# Mutating a minibinder against a Streptomyces YfjI family protein

The target is a YfjI family protein from Streptomyces: MAGWADPALLQLTPEADAVLLAFQKVTESRLGPDGSYAPIVKWASKRDGAVARIAGLLHLATHPEDGWHKPIDAATMAAATTLSDYFTAHALDVFDTMSADPAHDAALTVLAQLVTGRLTQFTKRELFRMLRRADFPAIGDLDPALTLLEEHGWIRQQPPPPRTGRGGRPPSPRYETHPRIARGI

The starting binder: MDKEAKEVLKIVKDAIRRLYKNGLNELAIELIEIVSELMSEGKSEEEFEAMMSELKKLLEELKKEN

Predicted starting complex, target first:
Amino acid sequence: MAGWADPALLQLTPEADAVLLAFQKVTESRLGPDGSYAPIVKWASKRDGAVARIAGLLHLATHPEDGWHKPIDAATMAAATTLSDYFTAHALDVFDTMSADPAHDAALTVLAQLVTGRLTQFTKRELFRMLRRADFPAIGDLDPALTLLEEHGWIRQQPPPPRTGRGGRPPSPRYETHPRIARGI
Amino acid sequence: MDKEAKEVLKIVKDAIRRLYKNGLNELAIELIEIVSELMSEGKSEEEFEAMMSELKKLLEELKKEN
């Protein structure tokens, strides 16, 4: 039970909440029977509860006088997940899988963009135009991130529109987003 | 201690120092307790003991400065 002065009770900016949710989804996928965290399910349960408390403590260390009245930002939450990833690595020999998987980093970047824009839907091409070329040099570089986000329920590809039977370039895939993205979490 | 452990230790030590020097001692202790809990069931008892020794040393130094 949370007590008074519990750092885990601090509010999150929408961007920080998105970082936390993406972290929890990756963790949940790895805790399944075939996931890399199956041997440490007991420990991972403690980790999920601890990441928010770590973020709160880092936040208050940065804002000792007024931090209780400020939301935790995305940079602070990212630092908390970095600490949590380190501790996970020391529970298992498989930490390389988490930190070396660029698709997870790419998915977090895309998710942050969707949340910032409060998008209810988008096409792959529209999303590509919103993102920096340094992060996504070609439109196909979005595919691993989009696959992960769809697998975890953040987006869903819409059915393609009916075709008239003539050739031509197919329309860019269109996705709808989870309602929490449009609300700005 | 490897590079990743040194980076983590730096982040944690900086936070403990800031919390303690601003009168938030109970929160500094809470951070140490969370680190202890998350590492206590890990595979590297040597890194756990090294990390906790460094954090305990820092806490004792901060107590003496007050």
């Amino acid at each position: 039970m949370a007590g008074w002065a519990d750092p885990a009770l601090l509010q999150l900016t929408p961007e920080a909440d998105a970082v936390l949710l993406a972290f929890q989804k990756v963790t949940e996928s790895r805790l399944g029977p075939d996931g890399s965290y199956a041997p440490i399910v007991k420990w991972a349960s403690k980790r999920d509860g601890a990441v928010a408390r770590i973020a709160g403590l880092l936040h208050l260390a940065t804002h000792p006088e007024d931090g209780w009245h400020k939301p935790i930002d995305a940079a602070t939450m990212a630092a908390a997940t970095t600490l949590s990833d380190y501790f996970t690595a020391h529970a298992l020999d498989v930490f390389d899988t988490m930190s070396a998987d660029p698709a997870h980093d790419a998915a977090l970047t895309v998710l942050a963009q969707l949340v910032t824009g409060r998008l209810t839907q988008f096409t792959k091409r529209e999303l590509f135009r919103m993102l920096r070329r340094a992060d996504f040099p070609a439109i196909g570089d979005l595919d691993p991130a989009l696959t992960l986000l769809e697998e975890h329920g953040w987006i869903r590809q819409q059915p393609p529109p009916p075709r008239t039977g003539r050739g031509g370039r197919p329309p860019s895939p269109r996705y709808e987003t989870h309602p929490r993205i449009a609300r700005g979490i | 201690m490897d590079k990743e452990a040194k980076e983590v230790l730096k982040i944690v030590k900086d936070a403990i120092r800031r919390l303690y020097k601003n009168g938030l001692n109970e929160l500094a202790i809470e951070l140490i307790e969370i680190v202890s809990e998350l590492m206590s069931e890990g595979k590297s008892e040597e890194e756990f003991e090294a990390m906790m020794s460094e954090l305990k040393k820092l806490l004792e130094e901060l107590k003496k400065e007050n």

All structures and effects on binding here are computed predictions, not measurements.

## Ala5Gly/Ser44Pro

Does Ala5Gly/Ser44Pro leave the binder's affinity intact? Predicted affinity actually rises, so this variant becomes the reference, the design that new mutations build on and are compared with.

The contacts don't explain the gain. In the binder's first helix, Ala5 rests against target Tyr86, which glycine only grazes. Loop residue Ser44 brushes target His90, while proline finds no steady partner.

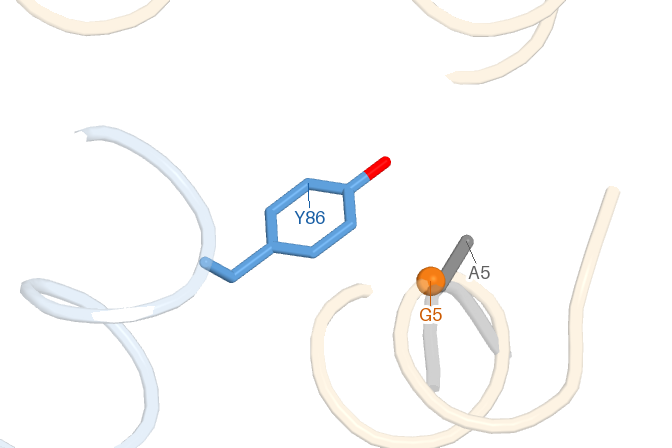
Ala5Gly beside target Tyr86, with the old binder overlaid on the new pose, the old side chain gray, the new one orange and the target blue. In every panel, a dashed line is a polar contact in that particular model; only those that persist from model to model count as bonds in the text.

## Asn22Leu

Would the binder do better or worse after Asn22Leu? Worse, the prediction says, so Asn22 stays.

Either side chain at this first-helix position meets target Pro64, but with leucine, the binder's Leu24 loses its own contact with that proline. The added hydrophobic bulk may disturb its neighbor.

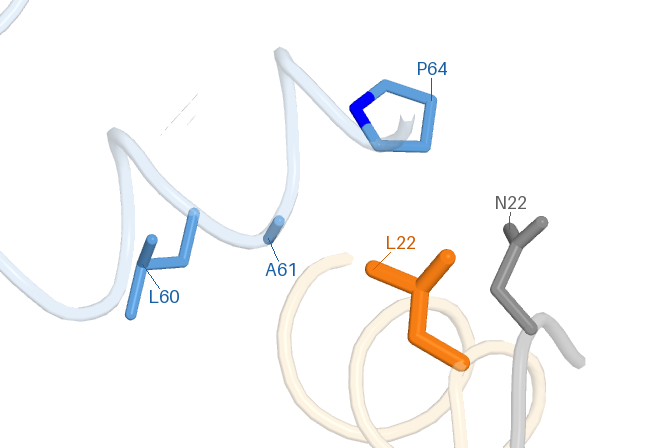
Asn22Leu near target Leu60, Ala61 and Pro64.

## Ile11Leu/Glu30Gly

Following Ile11Leu/Glu30Gly, how does the binder compare with the reference? It is expected to bind comparably, and the reference stands.

Leucine keeps Ile11's contacts with target Leu58 and Leu83. In the second helix, glycine gives up Glu30's salt bridge to target Arg53 and most of its contact with Leu57. The bridge may be worth little, though new contacts from binder Lys43 to target Tyr86 and Phe87 could mask a cost.

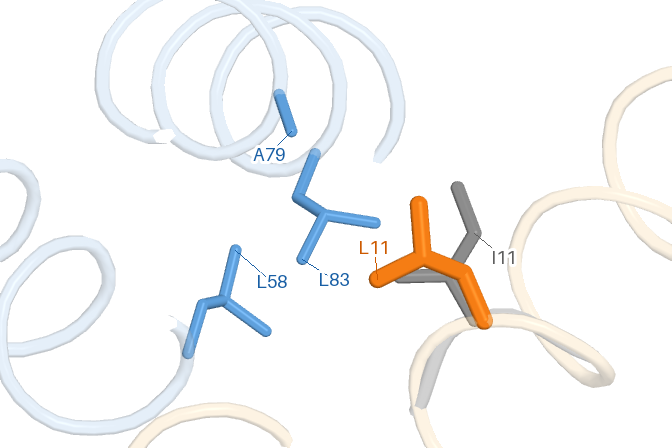
Ile11Leu among target Leu58, Ala79 and Leu83, with the old binder overlaid on the new pose.

## Val8Phe/Glu47Tyr

Is Val8Phe/Glu47Tyr likely to gain or lose affinity? It is predicted to lose a great deal, and is dropped.

Val8 nestles against target Leu83, Tyr86 and Phe87, while Glu47, in the binder's third helix, hydrogen-bonds to Tyr86. Two new rings may overcrowd this patch, but the variant can't be placed on the target reliably enough to tell.

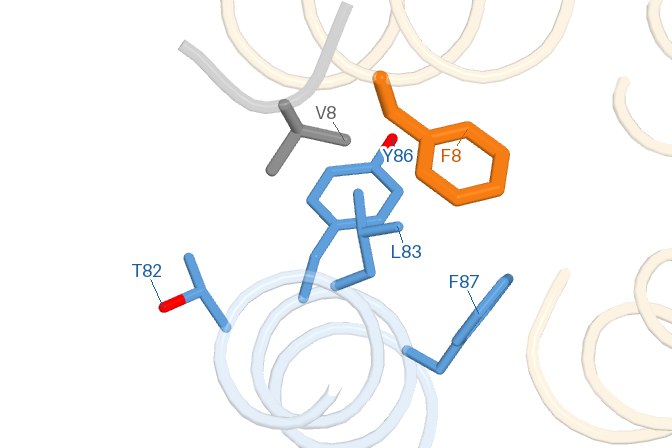
Val8Phe with target Thr82, Leu83, Tyr86 and Phe87.

## Glu30Phe

Does Glu30Phe improve, impair or maintain binding? It likely improves it, by the prediction, and Phe30 joins the reference.

The salt bridge to target Arg53 disappears, but the ring lies against Arg53 and Leu57 and reaches Trp4 and Pro7 too. Covering this largely nonpolar surface seems to be worth more than pairing charges. Elsewhere, binder Gly42 and Lys43 gain hydrogen bonds to the target's backbone, while Glu47 loses its bond to target Tyr86.

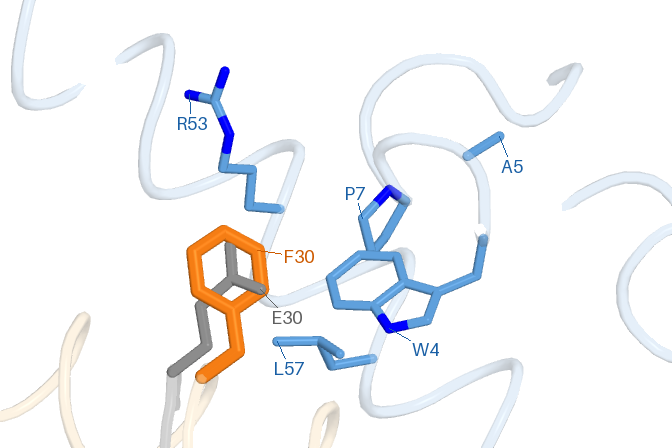
Glu30Phe amid target Trp4, Ala5, Pro7, Arg53 and Leu57.

## Ile11Val/Val35Ser

What is the verdict on Ile11Val/Val35Ser: tighter, looser or the same? Looser, as modelled, so neither mutation is kept.

Binder position 11 still touches target Leu83, and position 35 still touches Phe87. Valine offers less hydrophobic surface than isoleucine, however, and serine puts a hydroxyl against an aromatic ring. Either could account for the loss.

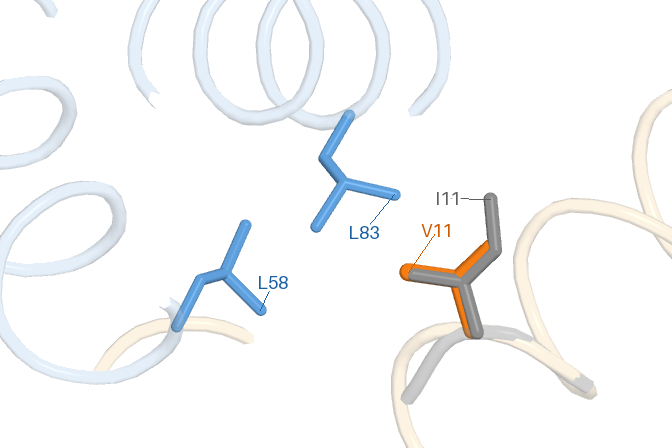
Ile11Val next to target Leu58 and Leu83.

## Phe30Glu/Lys43Leu

Does affinity survive Phe30Glu/Lys43Leu intact? No, predicted affinity drops, and the reference is unchanged.

Glutamate recovers the salt bridge to target Arg53 but surrenders Trp4 and Pro7. In the binder's loop, leucine keeps Lys43's contacts with target Tyr86 and Phe87 and adds His90, but its side chain cannot hydrogen-bond to the Tyr86 backbone. This variant can't separate the two effects.

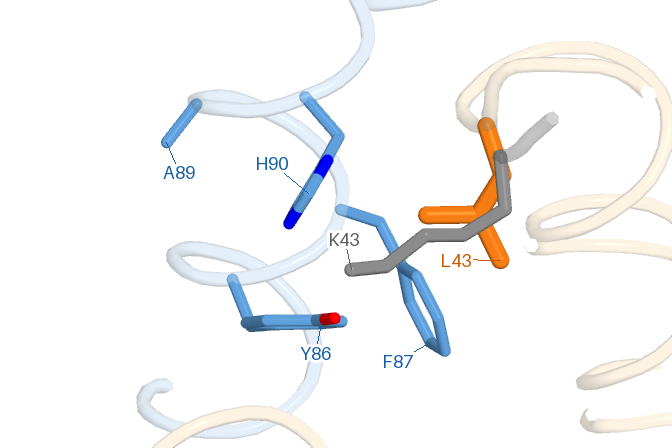
Lys43Leu beside target Tyr86, Phe87, Ala89 and His90.

## Lys3Glu/Lys43Leu

Would the binder hold the target more or less tightly after Lys3Glu/Lys43Leu? Less tightly, according to the model, so both lysines remain.

Binder position 3 has no lasting target contact with either charge. Leu43 meets target Phe87 and His90 but lets go of Tyr86, and neighboring Gly42 switches its backbone hydrogen bond from target His90 to Ala91. Suspicion falls on the loop, although the charge reversal could matter too.

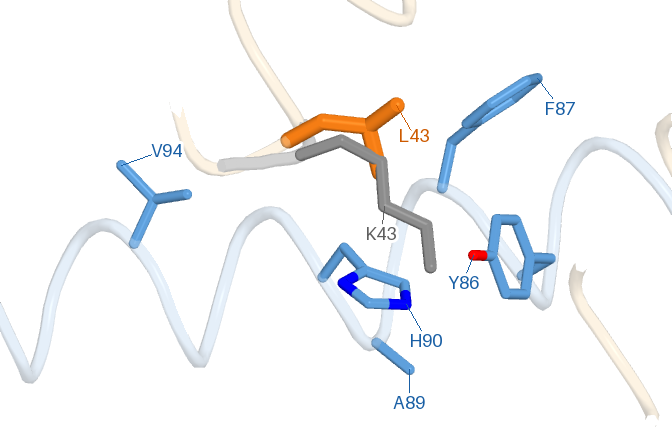
Lys43Leu with target Tyr86, Phe87, Ala89, His90 and Val94.

## Val8Ala/Leu27Tyr

How does Val8Ala/Leu27Tyr compare with the reference? It is predicted to bind far better, and both mutations are carried forward.

Leu27, in the second helix, touches target Trp4 and Leu57. Tyrosine keeps those, adds Pro7, Leu60 and Trp68, and hydrogen-bonds to the backbone of target Ala5. Its ring and hydroxyl look well matched to a hydrophobic pocket with a polar edge.

Ala8 retains target Tyr86 but releases Leu83 and Phe87. The binder settles into a new position, where its Leu38 backbone hydrogen-bonds to target Trp43. The smaller alanine may permit that move, so the credit belongs to the pair.

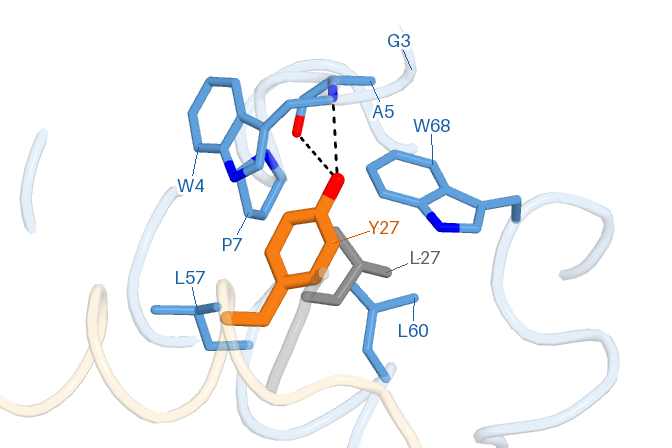
Leu27Tyr among target Trp4, Ala5, Pro7, Leu57, Leu60 and Trp68.

## Glu41Met/Lys43Leu

Should we expect Glu41Met/Lys43Leu to gain or lose affinity? It is predicted to lose some, and is set aside.

Methionine leans on target Trp43 as Glu41 does. Lys43 now only skims target Met98, whereas leucine engages Tyr86 and Phe87. The binder moves, losing Leu38's hydrogen bond and Met39's contacts with target Tyr86 and His90, which may outweigh what the loop gains.

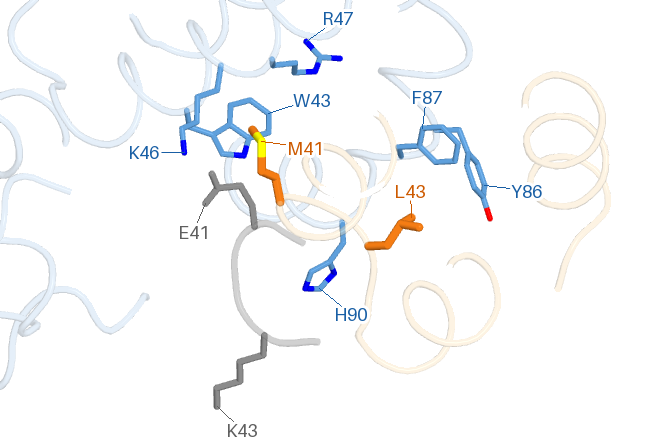
Glu41Met/Lys43Leu near target Trp43, Lys46, Tyr86 and Phe87, with the old binder overlaid on the new pose.

## Ala15Tyr/Asn22Leu

Will Ala15Tyr/Asn22Leu improve, impair or maintain binding? The prediction is a severe impairment, so the reference holds.

Ala15, in the first helix, sits just within reach of target Leu58 and Ala61, where tyrosine may not fit. Asn22Leu, beside target Pro64, has already fared worse alone. With no dependable model of this complex, crowding is only a guess.

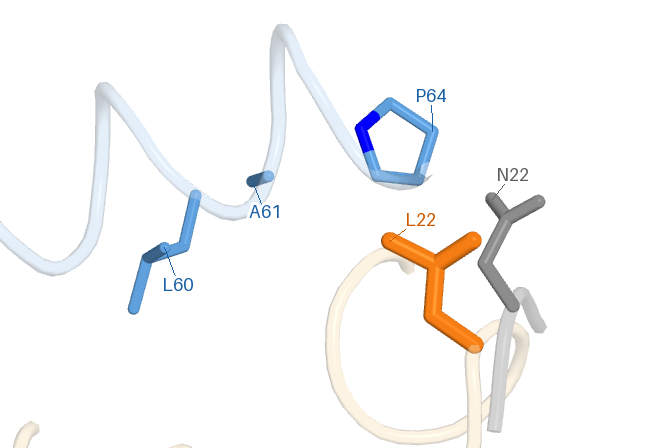
Asn22Leu alongside target Leu60, Ala61 and Pro64.

## Phe30Glu

Is binding tighter, looser or the same with Phe30Glu alone? Much looser, as computed, so Phe30 stays.

The ring spans target Trp4, Pro7, Arg53 and Leu57. Glutamate keeps only Leu57, this time without a salt bridge, and binder Met39 and Glu45 lose hold of target His90. This reversal supports the idea that the patch prefers a broad nonpolar partner.

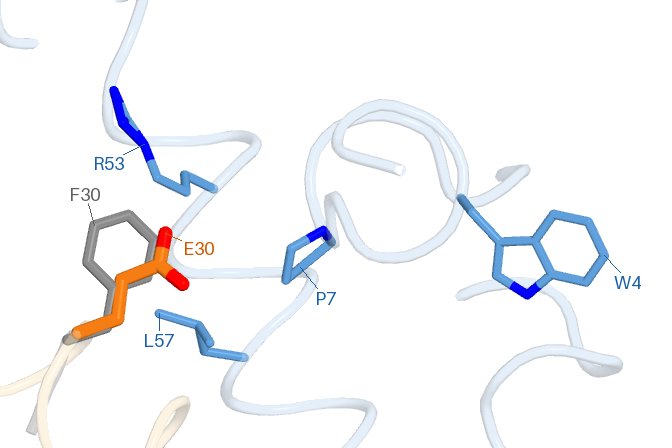
Phe30Glu facing target Trp4, Pro7, Arg53 and Leu57.

## Arg18Gln/Ile34Met

Does Arg18Gln/Ile34Met preserve affinity? No, predicted affinity falls sharply, and the pair is discarded.

Binder position 18 still meets target Ala61, and position 34 still meets Arg53 and Ile54, so the direct contacts explain little. The binder does shift, pulling its Ile11 from target Leu58 and its Met39 from Tyr86, and breaking Leu38's hydrogen bond. Flexible methionine may seat less well than branched isoleucine, though the lost charge could also contribute.

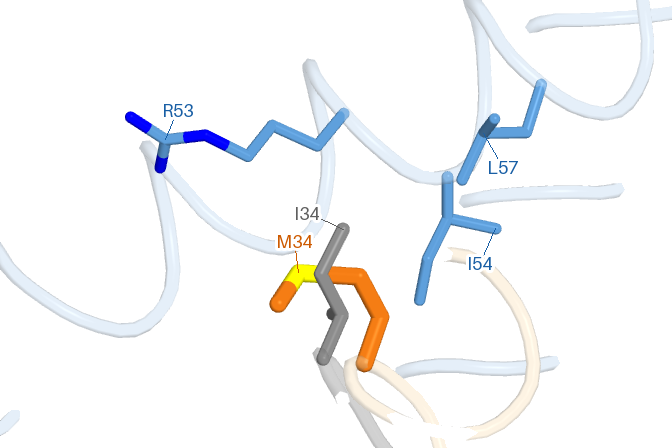
Ile34Met against target Arg53, Ile54 and Leu57.

## Tyr27Trp/Glu47His

Would the binder fare better or worse with Tyr27Trp/Glu47His? Far worse, the model suggests, so neither is adopted.

Tryptophan keeps target Pro7, Leu57 and Trp68 but loses Trp4, Leu60 and the hydrogen bond to Ala5, perhaps because it is bulkier and lacks the hydroxyl. Histidine only grazes target Tyr86, giving up Glu47's hydrogen bond there and its contact with His90. Both sites suffer, so neither takes sole blame.

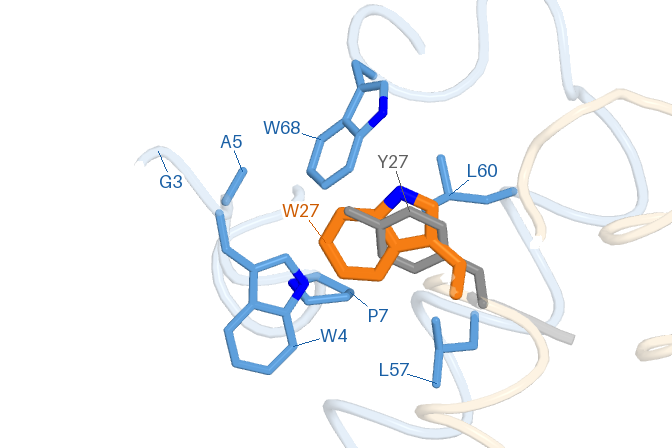
Tyr27Trp among target Trp4, Ala5, Pro7, Leu57, Leu60 and Trp68.

## Phe30Ser/Leu38Phe

After Phe30Ser/Leu38Phe, how does binding measure up to the reference? It is expected to be much weaker, and the reference stands.

Serine retains just a glancing contact with target Leu57, leaving Phe30's patch uncovered. Late in the second helix, phenylalanine keeps Leu38's contacts with target Arg47, Ala50 and Phe87, but the backbone hydrogen bond to Trp43 is gone as the binder moves. Losing the ring at position 30 fits earlier results, while the cost of Phe38 is unclear.

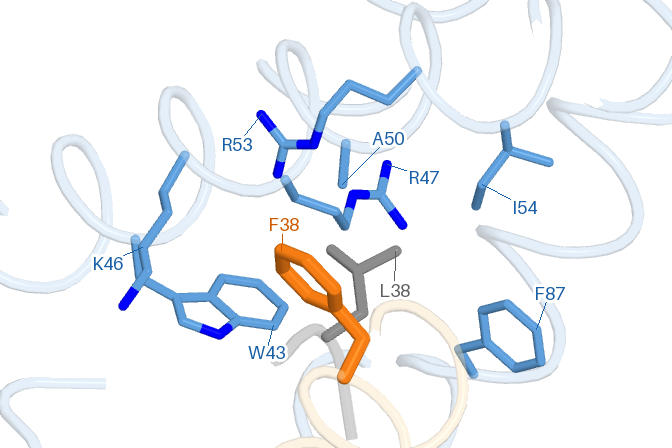
Leu38Phe surrounded by target Trp43, Arg47, Ala50 and Phe87.

## Lys43Leu

Is Lys43Leu by itself likely to gain or lose affinity? It loses affinity in the prediction, so Lys43 remains.

Leucine again trades a faint touch on target Met98 for Tyr86 and Phe87. The binder repositions, and its Ile11, Leu38 and Met39 lose their links to target Leu58, Trp43 and Tyr86, respectively. Every variant with Leu43 has fared worse, suggesting that this hydrophobic contact costs a better fit elsewhere.

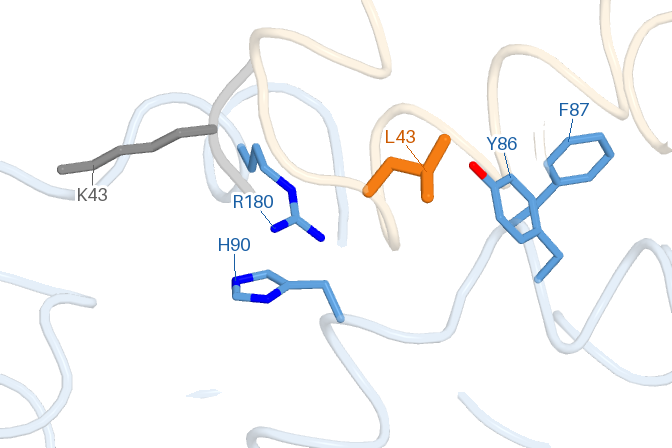
Lys43Leu near target Tyr86, Phe87, His90 and Arg180, with the old binder overlaid on the new pose.

## Ile34Val

Does Ile34Val help, hurt or maintain binding? It is predicted to hurt, and Ile34 is retained.

Valine keeps target Arg53 and Ile54 and adds Ala50. Yet the binder slips out of its former fit, with Tyr27 leaving target Leu60, Ile11 leaving Leu58 and Leu38 losing its hydrogen bond. Together with the methionine variant, this hints that isoleucine's shape helps seat the helix.

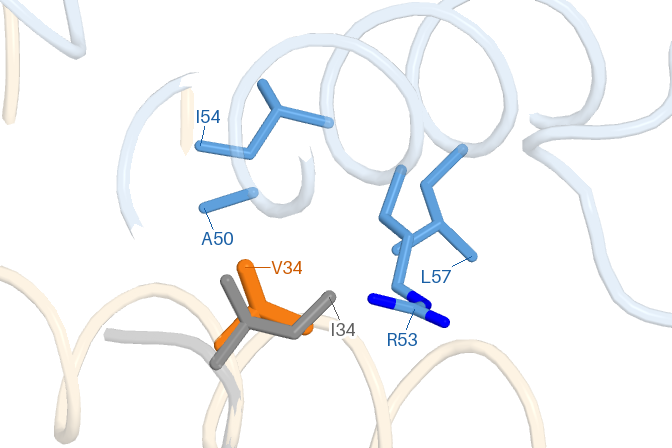
Ile34Val beside target Ala50, Arg53, Ile54 and Leu57.

## Met39Ala

Tighter, looser or the same after Met39Ala? Far looser, by the prediction, so Met39 is kept.

From the end of the second helix, methionine reaches target Tyr86, Phe87 and His90, while alanine reaches only Phe87. The binder shifts and loses Leu38's hydrogen bond, and a new salt bridge from its Glu37 to target Lys46 fails to compensate. This aromatic cluster seems to need a long side chain.

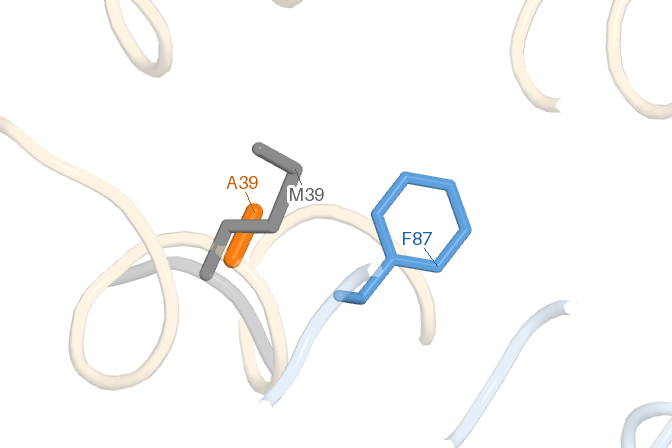
Met39Ala next to target Phe87, with the old binder overlaid on the new pose.

## What this target wants from a binder

The best design carries Ala5Gly/Val8Ala/Leu27Tyr/Glu30Phe/Ser44Pro and is predicted to bind far better than the start, with a confidently modelled interface: MDKEGKEALKIVKDAIRRLYKNGLNEYAIFLIEIVSELMSEGKPEEEFEAMMSELKKLLEELKKEN

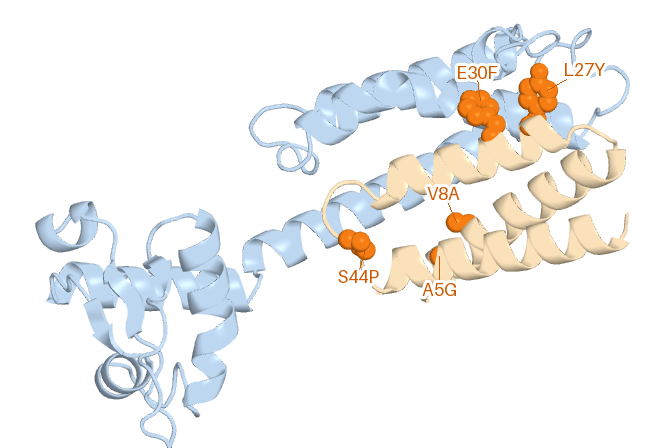
The final complex, with the target pale blue, the binder pale orange and the side chains that differ from the start as orange spheres.

The predictions favor aromatic rings on the binder's second helix, facing the patch around target Trp4, Pro7 and Leu57. Phe30 has the clearest support, beating a glutamate that can form a salt bridge. Tyr27 adds packing and a hydrogen bond, and its gain comes paired with a small alanine at position 8.

Further along, they favor Ile34 against target Arg53 and Ile54, and a long Met39 across Tyr86, Phe87 and His90. Evidence is less direct for the binder's hydrophobic Ile11, Val35 and Leu38 and its hydrogen-bonding Glu47, which change only in pairs. Leu38's backbone bond to target Trp43 vanishes in many poorer variants, so it may mark a well-seated binder.

They disfavor leucine at binder positions 22 and 43, trimming Ile34 or Met39, replacing Phe30 with a polar residue and, less certainly, large rings at 8 and 15. A new hydrophobic contact seems to pay only when the rest of the binder still fits.